Redesigning a minibinder against a GyrI-like protein

The target is a GyrI-like domain-containing protein from Virgibacillus soli.

Target sequence: MKPYLEYMQPFTFRSFAHKQLGYHLFYDIWMDALKYMDLIHNSILMAVIDEASTYMVGIKLQPQCNGEFYSGNMYYSVYHYGQIESIKDTYIKMYQHWIPQNGLKVKQGAVLEIYEKHRPVKISIPIERSSNVVC

Starting binder sequence: MKRIREEDFDDDDDDVEELIDDMIDYIKEVKKEKEENGEELPLFFFMAKRMIKKLKELKKILKEKGGDDEKLKKEVKQLMKNAVKFIDYYEE

All structures and binding changes here are computed predictions, not lab measurements.

Q: N82, in the binder's helix 4, rests against target L34. Is N82D predicted to bind better or worse than the starting design?

A: Better, and N82D becomes the current lead. Aspartate adds a negative charge in a side chain of similar size, but it still rests on L34, so the contacts don't explain the gain.

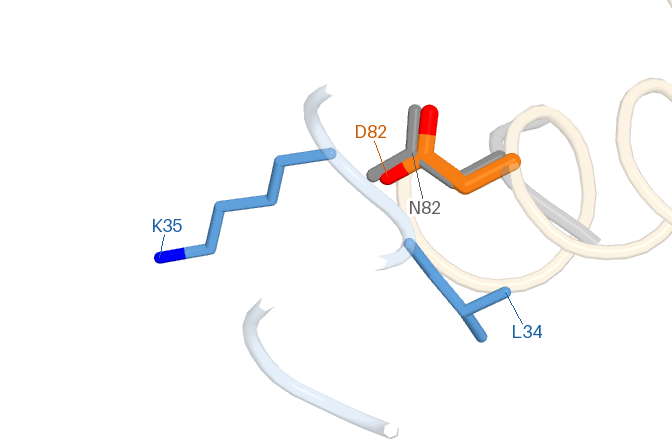
N82D near target L34 and K35, with the old side chain gray, the new one orange and target residues blue. Throughout, dashed lines are the polar contacts of just the one model drawn; a bond that most other predictions lack is treated as absent in the text.

Q: Binder V76, in helix 4, has no steady target contact, while the terminal E92 forms a salt bridge with target K117. Is V76T/E92Q predicted to bind worse than the current lead?

A: No, it is about equivalent, so the lead stands. T76 makes no steady contact either. The uncharged Q92 gives up the bridge but lies against target H41 and hydrogen-bonds to it through its own backbone, which may compensate.

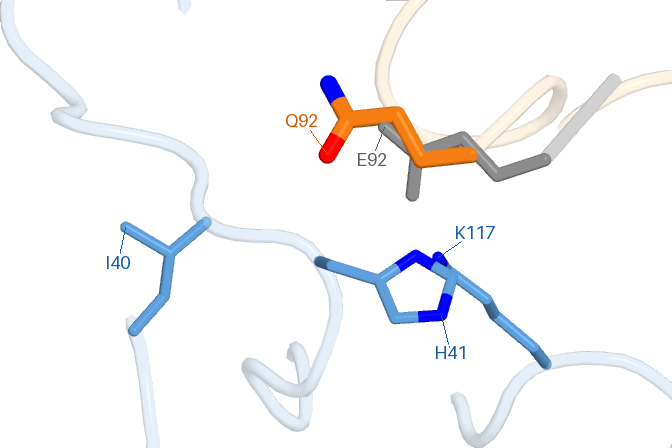
E92Q with target I40, H41 and K117.

Q: Binder N37, in helix 2, makes no lasting contact, and R50, in helix 3, pairs with target D28. If the lead acquires N37Y/R50Q, which way does predicted binding move?

A: Probably nowhere, and the lead is unchanged. Y37 finds no steady partner, and Q50 trades the salt bridge for contact with target M31. The bridge seems dispensable in this setting.

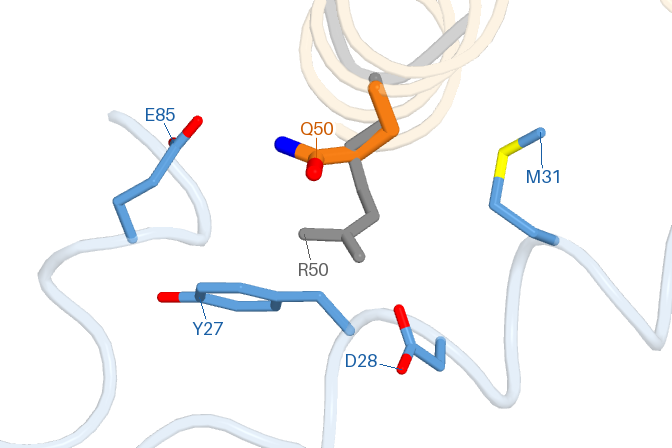
R50Q with target Y27, D28, M31 and E85.

Q: Binder loop residue E40 grazes target Y81, H118, R119 and P120, and F46, in helix 3, lies against target W30, I84 and E85. Would E40G/F46V tighten or loosen the modelled grip?

A: Loosen it, by a lot, so both are dropped. V46 touches target Y27 and I84, G40 only skims the loop around target R119, and binder L43 loses target I84. Glycine may make the binder's loop too flexible, or the branched valine may suit the helix poorly; this variant cannot separate the two.

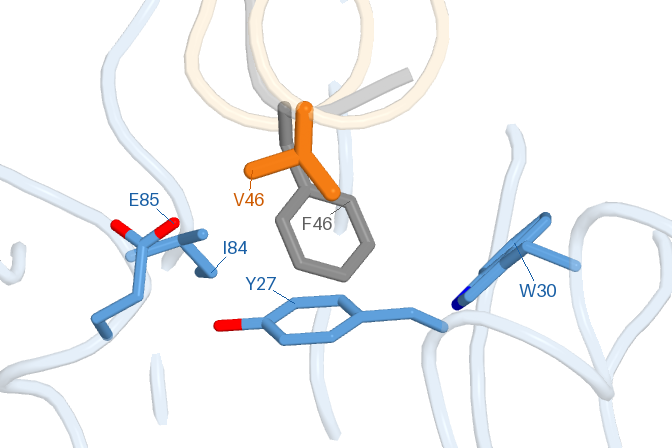
F46V with target Y27, W30, I84 and E85.

Q: Binder loop residue L41 leans on target H118, and E92 has its salt bridge to target K117. Would you expect L41A/E92Q to loosen the binder's hold?

A: No, it is predicted to tighten it, and both mutations join N82D in the current lead. A41 has no steady contact, and Q92 only brushes target N42, K117 and H118. Nearby, however, binder E39 now hydrogen-bonds to H118, and E40 settles against target R119 with a backbone-to-backbone hydrogen bond. A better-seated loop may explain the gain, though neither mutation is tried alone.

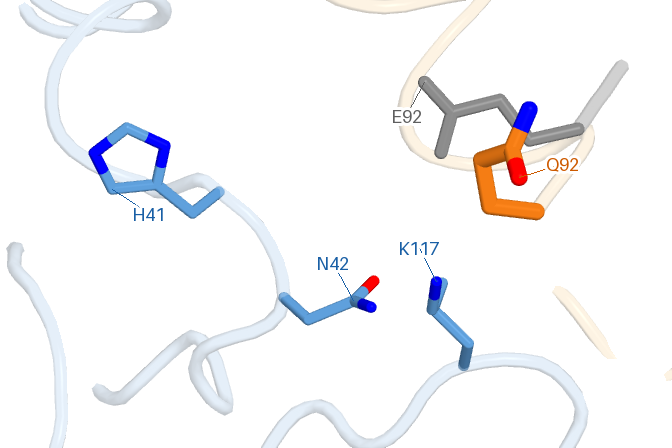
E92Q with target H41, N42 and K117.

Q: Binder E39 touches and hydrogen-bonds to target H118, and Y90, in helix 4, lies against target K117. Should E39D/Y90H bind better or worse than the lead in the prediction?

A: Neither, so the lead stays. The shorter D39 keeps the hydrogen bond, while H90 only grazes K117 and H118. Binder Y89 loses its backbone hydrogen bond to K117 as Q92 gains one to H118, perhaps an even trade.

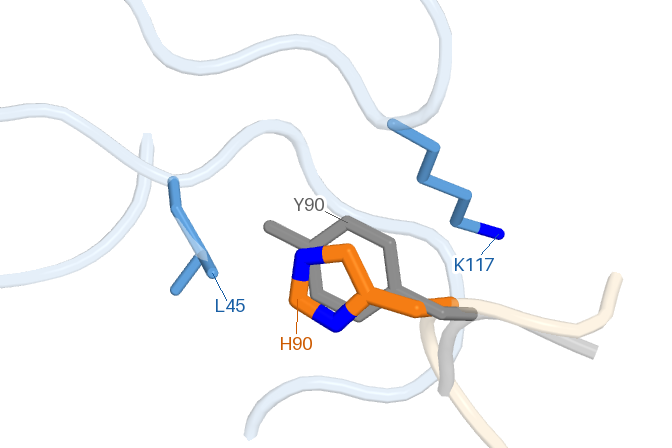
Y90H with target L45 and K117.

Q: Binder R50 pairs with target D28 and rests on M31, while M80, in helix 4, has no steady target contact. Is R50Q/M80Q computed to bind worse than the lead?

A: Yes, and it is set aside. Q50 touches target Y27 instead, Q80 has no steady partner, and binder E39 loses its hydrogen bond to target H118. The missing salt bridge is a tempting explanation, but R50Q was tolerated alongside N37Y in an earlier lead. M80Q or the changed background could also be responsible.

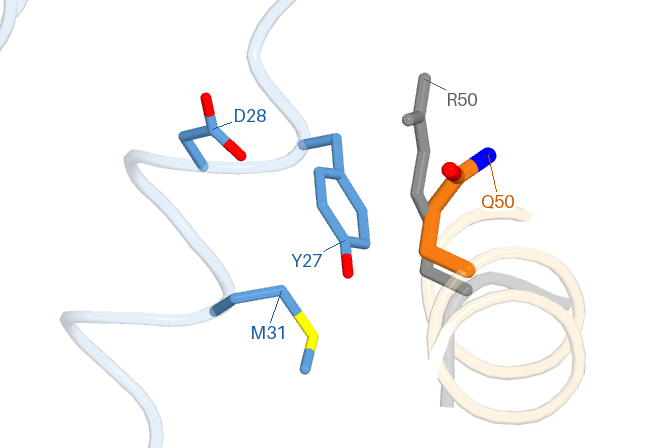
R50Q with target Y27, D28 and M31.

Q: Binder F86, in helix 4, covers target L34 and M37. Where does predicted binding go with F86S?

A: Sharply downward, so F86 stays. Serine still reaches M37 but not L34. Binder M47 also loses target M31, and binder K85 loses M37. A small polar group probably cannot cover this greasy stretch of target helix, and the neighbouring contacts suffer with it.

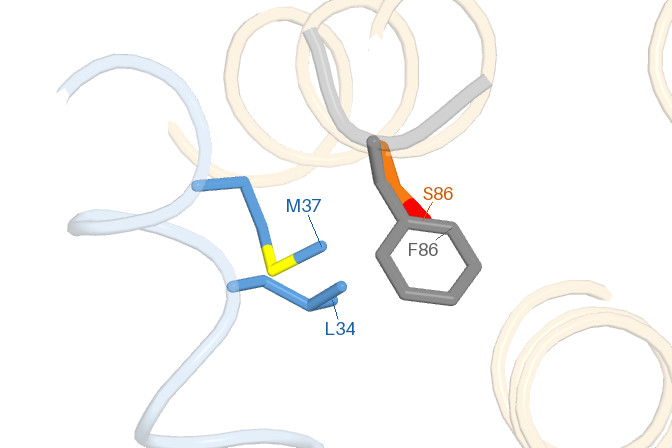
F86S with target L34 and M37.

Q: D68 sits in a binder loop with no steady target contact. Would D68K tighten or loosen the predicted grip?

A: Likely neither, and it is not kept. K68 has no steady contact either, so the reversed charge is presumably too remote to matter.

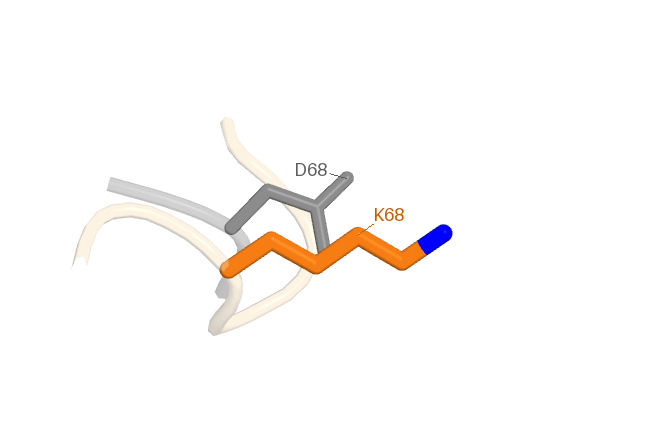
D68K, with no target residue close enough to be drawn.

Q: Binder M47, in helix 3, nestles against target W30, M31 and L34. Would you expect M47S to loosen the hold?

A: Yes, the prediction weakens, and M47 stays. Serine barely reaches M31, and hydrogen bonds from binder E39 to target H118 and from binder Y89 to the target S43 backbone disappear. This hydrophobic patch appears to need a larger, nonpolar side chain.

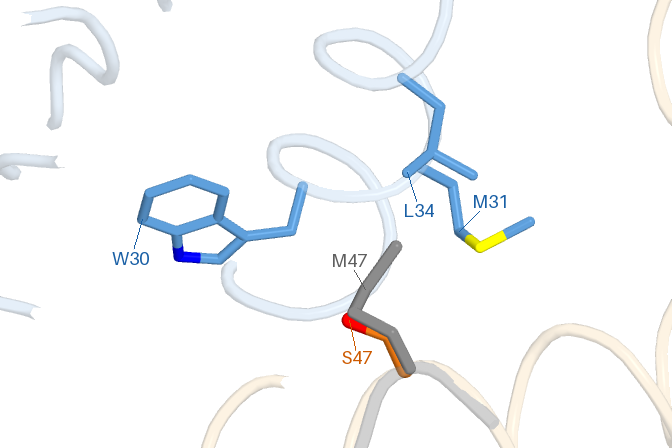
M47S with target W30, M31 and L34.

Q: In helix 3, binder F46 contacts target Y27, I84 and E85, while K54 just grazes target M31. Is F46A/K54R predicted to bind better or worse than the lead?

A: About the same, and neither is carried forward. A46 keeps only I84, while R54 settles onto M31. Either the ring at 46 is dispensable or arginine makes up for it. That casts some suspicion on E40G in the earlier E40G/F46V drop, without proving it responsible.

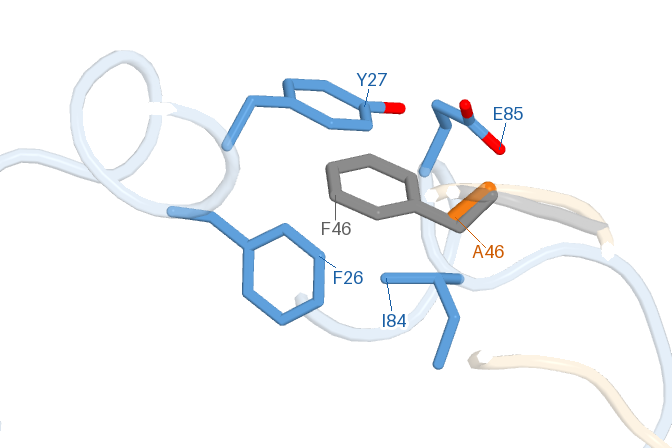
F46A with target F26, Y27, I84 and E85.

Q: Binder K49, in helix 3, forms a salt bridge with target E85. Is K49Q predicted to bind worse?

A: No, it is equivalent, and the lead keeps K49. Glutamine hardly touches E85, so the bridge seems to add little, as is common for charge pairs that water can compete with.

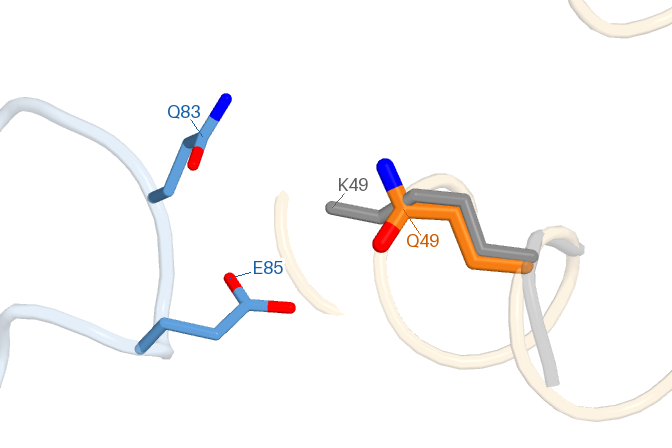
K49Q with target Q83 and E85.

Q: Binder R50 bridges to target D28 and leans on M31. If the lead acquires R50K, which way does computed binding move?

A: It stays flat, so R50 remains. Lysine preserves both interactions, as suits another long, positively charged side chain.

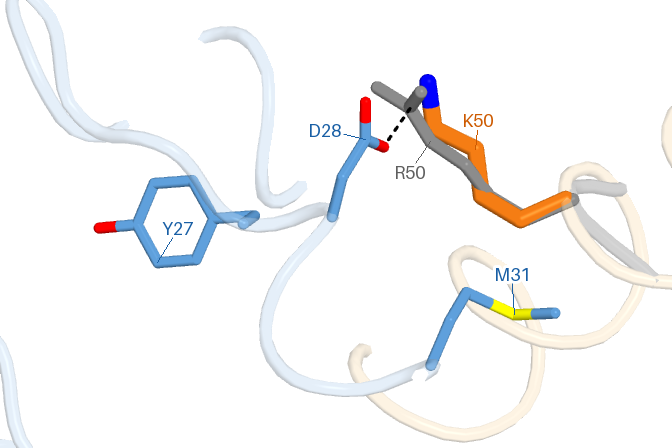
R50K with target Y27, D28 and M31.

Q: Binder L43, early in helix 3, tucks against target W30, I84 and Y115. Would L43A tighten or loosen the modelled grip?

A: Loosen it greatly, and L43 is retained. Alanine loses W30 and barely reaches I84 and Y115. In helix 4, binder K85 and Y89 lose target M37 and L45, respectively. Leucine probably fills a hydrophobic hollow and helps seat the whole binder.

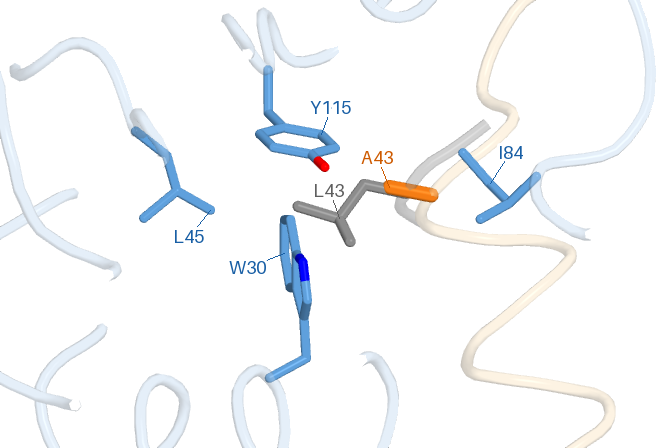
L43A with target W30, L45, I84 and Y115.

Q: Binder M47 contacts target W30, M31 and L34, and M51, a helical turn along, shares M31 and L34. Would you expect M47L/M51I to loosen the hold?

A: No, the predicted hold is unchanged, as is the lead. L47 keeps W30 and M31, and I51 keeps both its partners. Nonpolar bulk seems to matter more here than methionine itself.

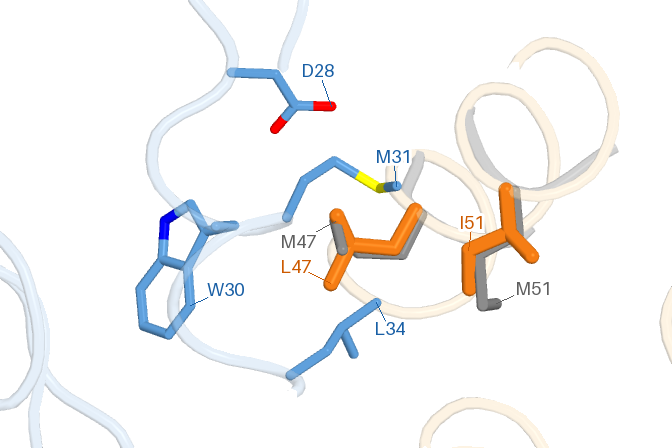
M47L/M51I with target D28, W30, M31 and L34.

Q: Binder Y90 rests on target K117, and Q92 brushes target N42, K117 and H118. Is Y90R/Q92N expected to bind better or worse than the lead?

A: Worse, and both are discarded. R90 still touches K117 and adds a hydrogen bond to the backbone of target E116, while N92 skims K117 and H118. The contacts don't explain the loss. Placing a positive charge beside K117 might hurt, but the two mutations are not separated.

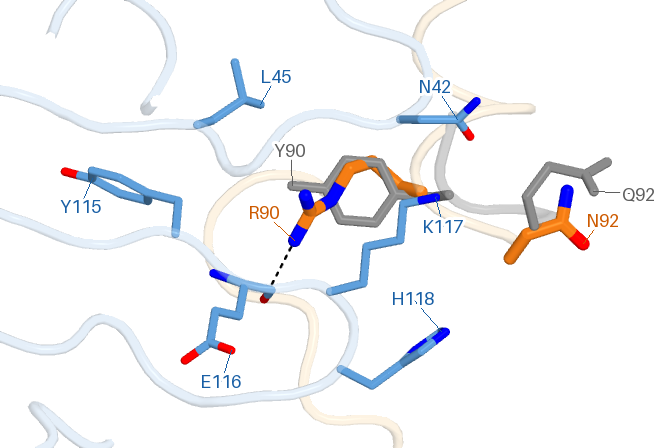
Y90R/Q92N with target N42, L45, Y115, E116, K117 and H118.

Q: Binder M47 sits on target W30, M31 and L34. Y89, in helix 4, contacts target M37, I40, L45 and K117, and hydrogen-bonds to the S43 backbone and, through its own backbone, to K117. Is M47Q/Y89F predicted to bind worse?

A: Yes, so the lead stands. Q47 touches W30 and hydrogen-bonds to its backbone, but loses M31 and L34. F89, lacking the hydroxyl, loses the S43 bond and the L45 contact. A polar residue at 47 would fit the M47S result, though either mutation could contribute.

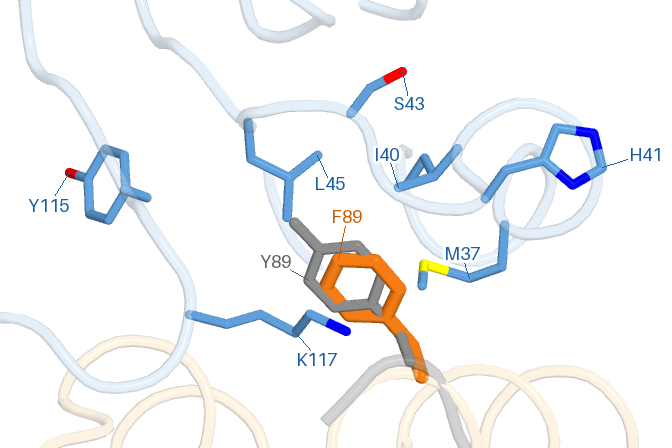
Y89F with target M37, I40, H41, S43, L45, Y115 and K117.

Q: Binder D82 now lies against target L34 and K35. Which way does predicted binding move with D82Y?

A: Probably nowhere, and D82 stays. Tyrosine touches the same residues, while binder Y89 gains target H41 and binder M51 loses L34. Since a neutral ring does about as well as aspartate, negative charge does not seem essential here.

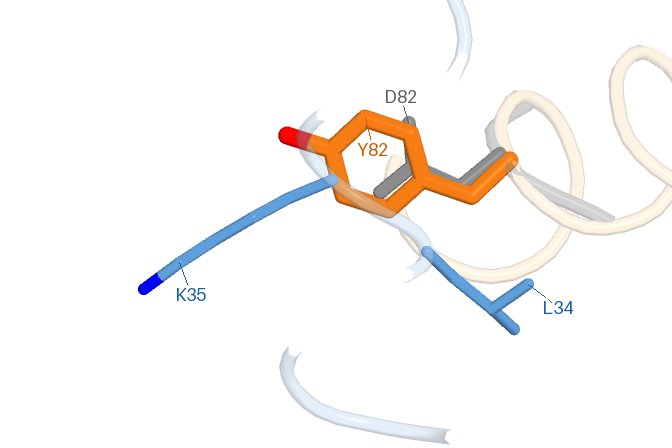
D82Y with target L34 and K35.

The best design overall is N82D/L41A/E92Q, which has a confidently modelled interface and is predicted to bind better than the start.

Final binder sequence: MKRIREEDFDDDDDDVEELIDDMIDYIKEVKKEKEENGEEAPLFFFMAKRMIKKLKELKKILKEKGGDDEKLKKEVKQLMKDAVKFIDYYEQ

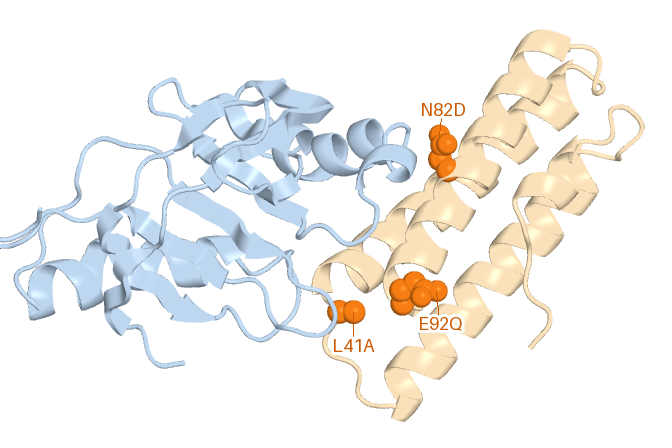
The final complex, with the target pale blue, the binder pale orange and side chains that differ from the start as orange spheres.

So what does this target want? The predictions favor hydrophobic coverage above all: binder L43 against target W30, I84 and Y115, binder F86 over target L34 and M37, and a sizeable nonpolar residue such as methionine or leucine at binder 47, facing target W30 and M31. Binder 51 accommodates methionine or isoleucine, and tyrosine is the safer choice at 89, where it combines packing with a hydrogen bond to the target S43 backbone.

Around that core, the predictions favor aspartate or tyrosine at binder 82, and A41 together with Q92, with binder E39 and E40 lying along target H118 and R119. Salt bridges appear less decisive: binder 49 can lose its charge, while arginine or lysine is the cautious choice at 50. Avoid shrinking L43 or F86 and making 47 polar, and be wary of E40G/F46V, R50Q/M80Q and Y90R/Q92N, each of which weakens predicted binding as a pair.